# Side-chain changes at a nanobody–transposase interface

The target is a transposase with the sequence: MAKYRVHEAGVARAHERIEARQYVLDSTWTEVQPGAERRNAYLERHSWQEYAQWHLGLCEGAGEETKGRYAFAYGDLRRVHRSALIACVYRASEWHHKSVELAAHDLLQHLDEVAGIGDHE

The starting nanobody, numbered sequentially rather than by an antibody scheme, is: QVQLQESGGGLVQAGGSLRLSCAASGSDIDNYRMGWYRQAPGKEREFVAAILYLNYRRYRDSVKGRFTISRDNAKNTVYLQMNSLKPEDTAVYYCAAVPALSLSTYRYWGQGTQVTVSS

Backbone model:
């Protein structure tokens, strides 16, 4: 089982993207999740640091210039997806990565508040 | 169940400062995402500030640079330092708590404290 720690820069960047209204509320994460081709195309035009900042978790022991280093994607490399944040919550909870789970919950709540979703009481 | 009690409101002249406190009981604020909201007469309740995991702080645009949210876990209390107050900041200010590990958006609310900013 891979060991992860929370990627603080990725969490911060996700909050910034939500403030900038760069999100999708209605998607099915399994249908929109970027595959290898899209990830490779992104890395041809962007740095590893930019790629990393699309992820809430860092896999300990993996090289920094590898895709295996970065986990818990919260978007499609263009916009934050609400469905991705929910998936991050479930995966982090299932694998007991509490720091990532807390960050994903924070991001989901931030997004829902900005977008006007949810109960007020 | 967490219970929240705001204090520190009052009447202040424009340009002045106030510090609001939100004392929590019944649970540790570590288990919650804490925030401040406000409601002026005839208006909807609106977001003011929140303090999130990793000490990320979020502010309504109109209060950025003037208001600062902070927490003191030892006192189980959250603060809102309000500087350079303007008449449009006049409202009842509410402390809010959301469980940190819940998908629910339900918020526990305090009773509110009145802030009145005179010209």

Each effect reported here rests on a computed assessment of a predicted interface, so neither structures nor outcomes are measured.

## Arginines and aliphatic residues of the CDR loops

The first change, R33L in CDR1, is likely a large setback. In the starting design, the initial reference, binder R33 lies against target Q109. With leucine, no reliable binding geometry emerges, suggesting that a shorter, nonpolar side chain cannot replace arginine on this polar surface.

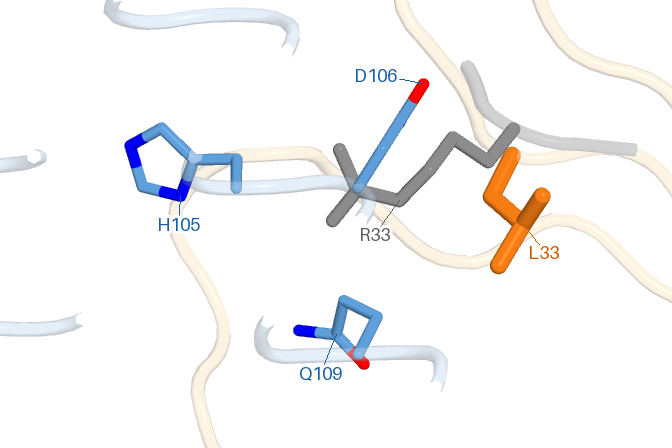
R33L is laid onto the earlier design's pose, with the old side chain gray, the new one orange, and target H105, D106 and Q109 blue. Only one of the repeated predictions is pictured each time, with dashes for its possible hydrogen bonds; the discussion ignores those that don't recur across predictions.

The model says that L101V in CDR3 weakens the interface. Leucine rests on target E101 and L102. Valine keeps L102, trades E101 for target K98 and makes a backbone hydrogen bond to target H105. These contacts do not readily explain the loss, and the reference stays.

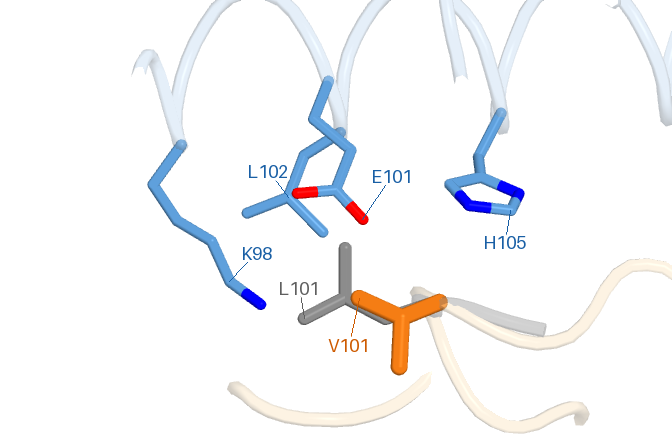
L101V is shown with target K98, E101, L102 and H105.

If R58K goes ahead in CDR2, the reference is expected to remain the better binder. Arginine forms salt bridges with target E19 and E113 and a hydrogen bond to target H110. Lysine still touches H110 and pairs with E113, but loses the other links, and binder Y37 loses its hydrogen bond to E113. Arginine's broad guanidinium group probably spans partners that a single amine cannot.

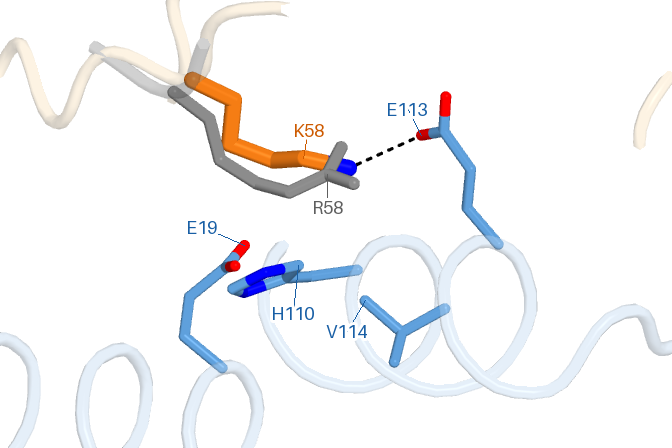
R58K is shown with target E19, H110, E113 and V114.

Engagement of the target by the A100F variant is predicted to intensify. This CDR3 alanine only grazes target L102 and H105, and phenylalanine adds just a light touch on target D106. Elsewhere, some contacts lapse, while binder L52 gains packing against target H15 and H110, and binder Y53 against D106. The benefit may therefore be indirect. A100F is carried into the reference.

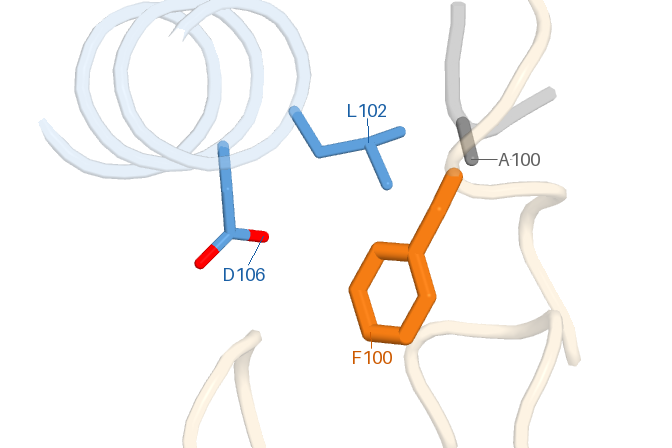
A100F appears beside target L102 and D106.

## Contacts around target D106 to E113

Computed against the new reference, T105R in CDR3 is about flat for binding. Threonine merely brushes target D119, whereas arginine forms a salt bridge with target D112 and a hydrogen bond to the backbone of target I117. It also approaches target R82, where repulsion may offset those gains. The change is not kept.

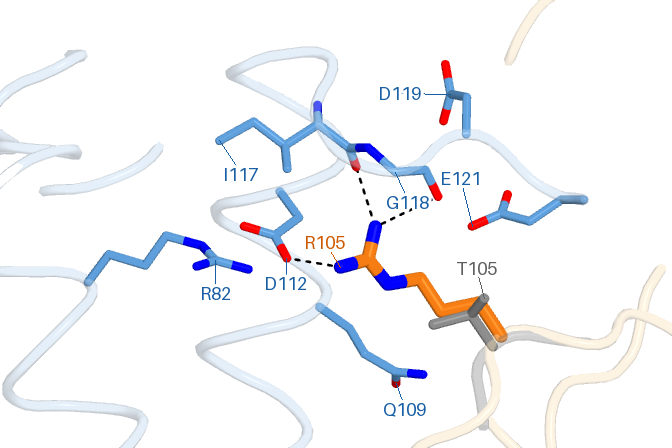
T105R is shown with target residues including R82, D112, I117 and D119.

Carrying R33Y, the binder is severely impaired in predicted binding relative to the reference. There, arginine packs against and hydrogen-bonds to target Q109 and forms a salt bridge with target E113. The tyrosine variant cannot be placed with confidence, so bulk and a hydroxyl apparently do not substitute for a flexible, positive side chain.

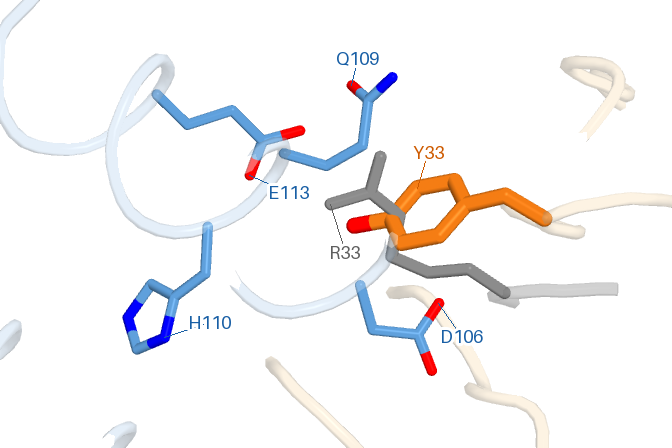
R33Y is shown with target D106, Q109, H110 and E113.

R107Q in CDR3 is likely a wash. The arginine's salt bridge to target E113 disappears, and glutamine finds no lasting partner. That bridge seems dispensable, perhaps because binder R33 and R58 also pair with E113 in the reference, which keeps R107.

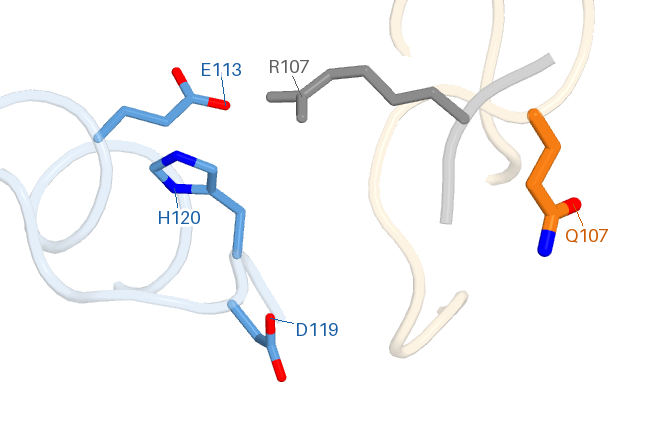
R107Q appears with target E113, D119 and H120.

According to the model, Y53L in CDR2 weakens the interface. Both residues lie against target L102, A103 and D106 and make a backbone hydrogen bond to D106, but neighbouring binder L52 loses contact with target H15. The aromatic ring may fit this helical surface better or help position the loop. Tyrosine stays.

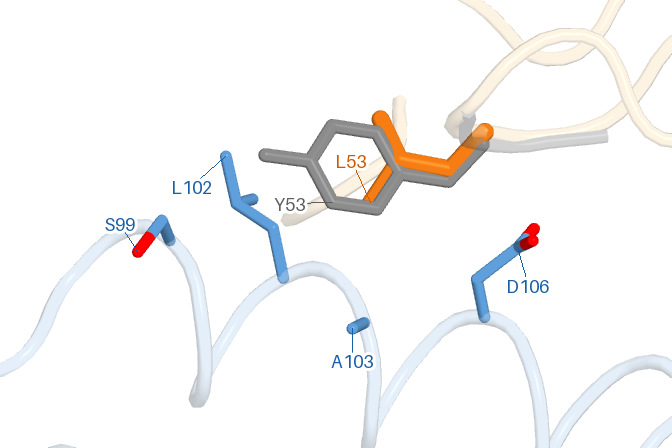
Y53L is shown with target S99, L102, A103 and D106.

If R33D is made, the reference is predicted to be by far the better binder. Arginine's links to target Q109 and E113 give way to a complex with no dependable arrangement. A carboxylate would plausibly be repelled by this acidic patch, although the leucine and tyrosine results suggest that losing arginine is costly in itself.

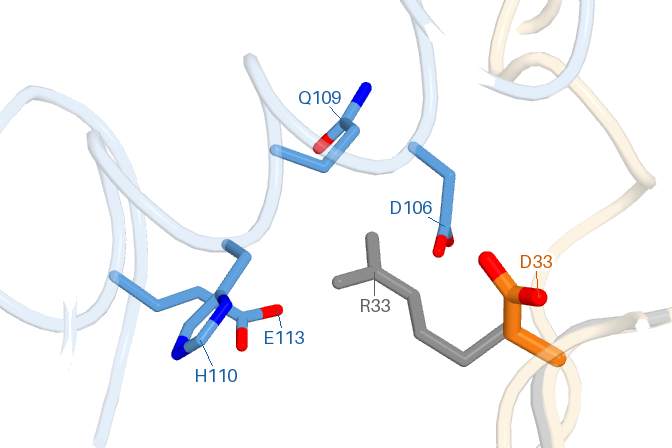
R33D is laid onto the earlier design's pose, near target D106, Q109, H110 and E113.

## CDR2 against the target helices

Modelled engagement of the target by the L52Y variant persists about unchanged. Tyrosine preserves leucine's packing against target H15, D106 and H110 and adds a hydrogen bond to target E113, while binder Y53 gains one to target S99. The additions bring no clear benefit, for reasons the contacts do not reveal, and the change is not adopted.

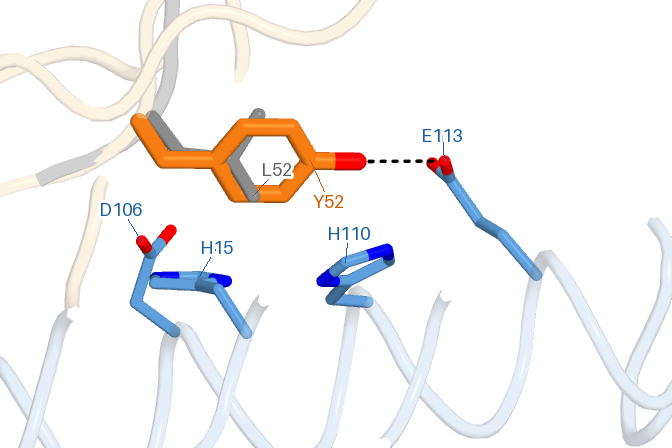
L52Y is shown with target H15, D106, H110 and E113.

Computed against the reference, L52D is strongly negative for binding. Leucine sits against target H15, D106 and H110, whereas the aspartate variant has no well-defined placement. A negative charge so close to D106 is a probable cause.

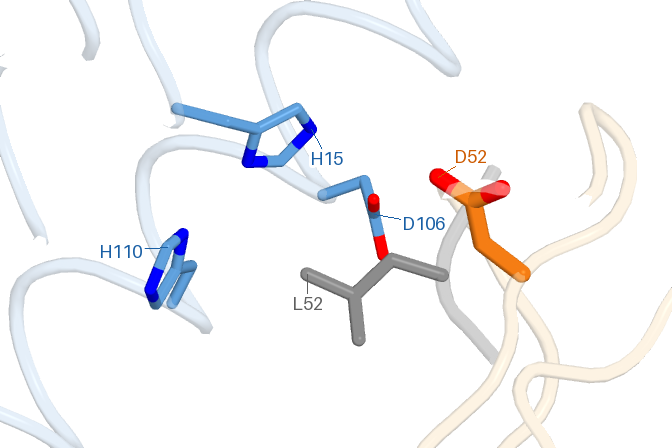
L52D is laid onto the earlier design's pose, beside target H15, D106 and H110.

Carrying L52Q, the binder is improved in predicted binding over the reference. Glutamine gives up target H110, stays against target H15 and D106, and adds a hydrogen bond to D106. A neutral amide can donate to that carboxylate, which may explain the contrast with aspartate.

Other contacts shift too. Binder Y37 regains its hydrogen bond to target E113, and binder Y56 settles against target A12 and E16. Binder R33 loses its packing on target Q109 and its bridge to E113, and binder L54 leaves target E8. The reference becomes L52Q/A100F.

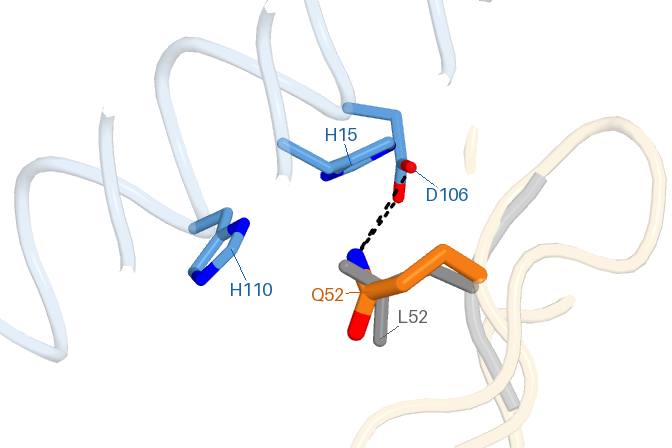
L52Q is shown with target H15, D106 and H110.

L54F is likely a major setback. Leucine contacts target V6 and V11, while phenylalanine keeps V6 but exchanges V11 for target E8. The ring may be too large or rigid for this small hydrophobic patch. Binder R33 recovers its salt bridge to target E113 without rescuing the variant.

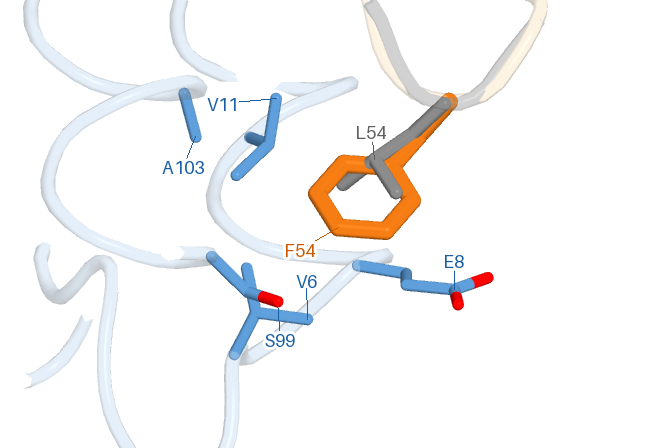
L54F is shown with target residues including V6, E8 and V11.

## CDR3 along target L102 to Q109

The model says that S104R leaves the interface about as strong as before. Serine makes a backbone hydrogen bond to target Q109, whereas arginine holds no persistent contact. That bond appears to contribute little, and the reference is unchanged.

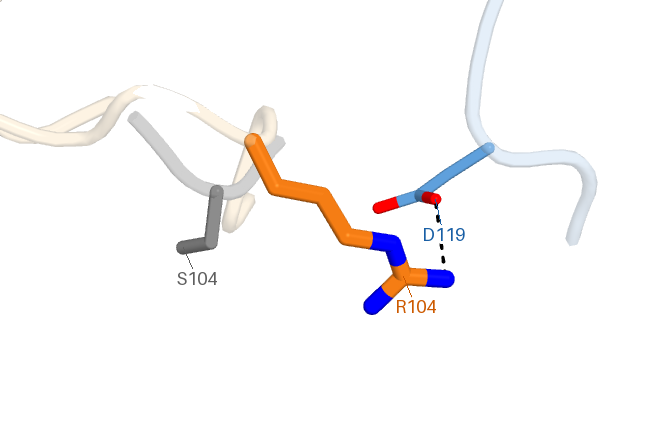
S104R appears with target D119.

If F100Y goes ahead, the reference is expected to be roughly matched as a binder. The backbone hydrogen bond to target H105 survives, while packing against target D106 is lost. The added hydroxyl finds no evident partner, and phenylalanine is retained.

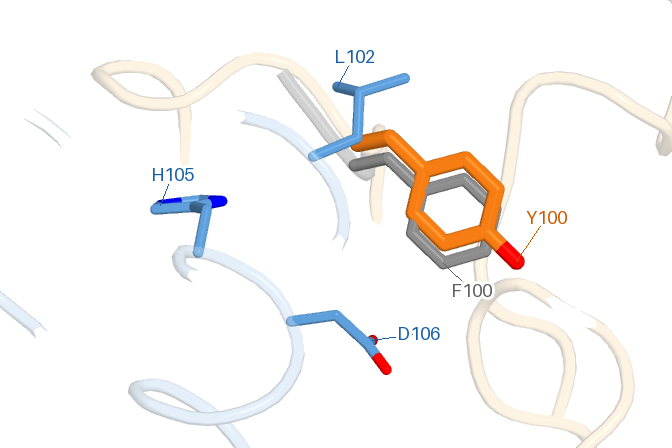
F100Y is shown with target L102, H105 and D106.

Engagement of the target by the L101G variant is predicted to strengthen. Leucine rests on target L102, whereas glycine only skims target L102 and H105. Binder Y53 gains a hydrogen bond to target S99, and binder F100 loses its links to target H105 and D106. The contacts alone do not explain the gain. Since valine fared worse than leucine earlier, backbone freedom may matter more here than hydrophobic contact. L101G is carried forward.

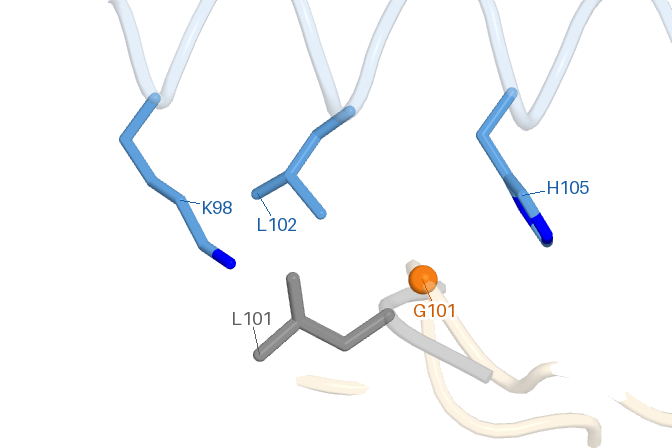
L101G is shown with target K98, L102 and H105.

## The whole interface

The best design, L52Q/A100F/L101G, has a confidently modelled interface and is predicted to bind far better than the starting nanobody.

Its sequence is: QVQLQESGGGLVQAGGSLRLSCAASGSDIDNYRMGWYRQAPGKEREFVAAIQYLNYRRYRDSVKGRFTISRDNAKNTVYLQMNSLKPEDTAVYYCAAVPFGSLSTYRYWGQGTQVTVSS

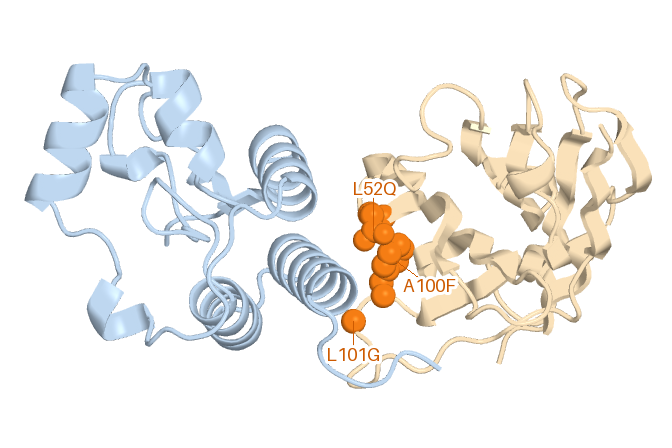
The whole final complex shows the target in pale blue, the binder in pale orange, and side chains that differ from the start as orange spheres.

The predictions favor arginines at binder positions 33 and 58, facing the target's acidic helical surface. In the best design, R33 engages target D106 and Q109, and R58 engages target H110 and E113. Within CDR2, they also favor a neutral amide at 52 beside target D106, tyrosine at 53 across target S99 to D106, and leucine at 54 on target V6 and V11. Binder Y37, Y56 and S102 supply further hydrogen bonds, but no trial tests them.

In CDR3, the predictions favor an aromatic residue at 100 and glycine at 101, while the changes tried at 104, 105 and 107 make little difference. They weigh most heavily against replacing binder R33, placing an acid at 52 or putting phenylalanine at 54, and also against leucine at 53, lysine at 58 and valine at 101.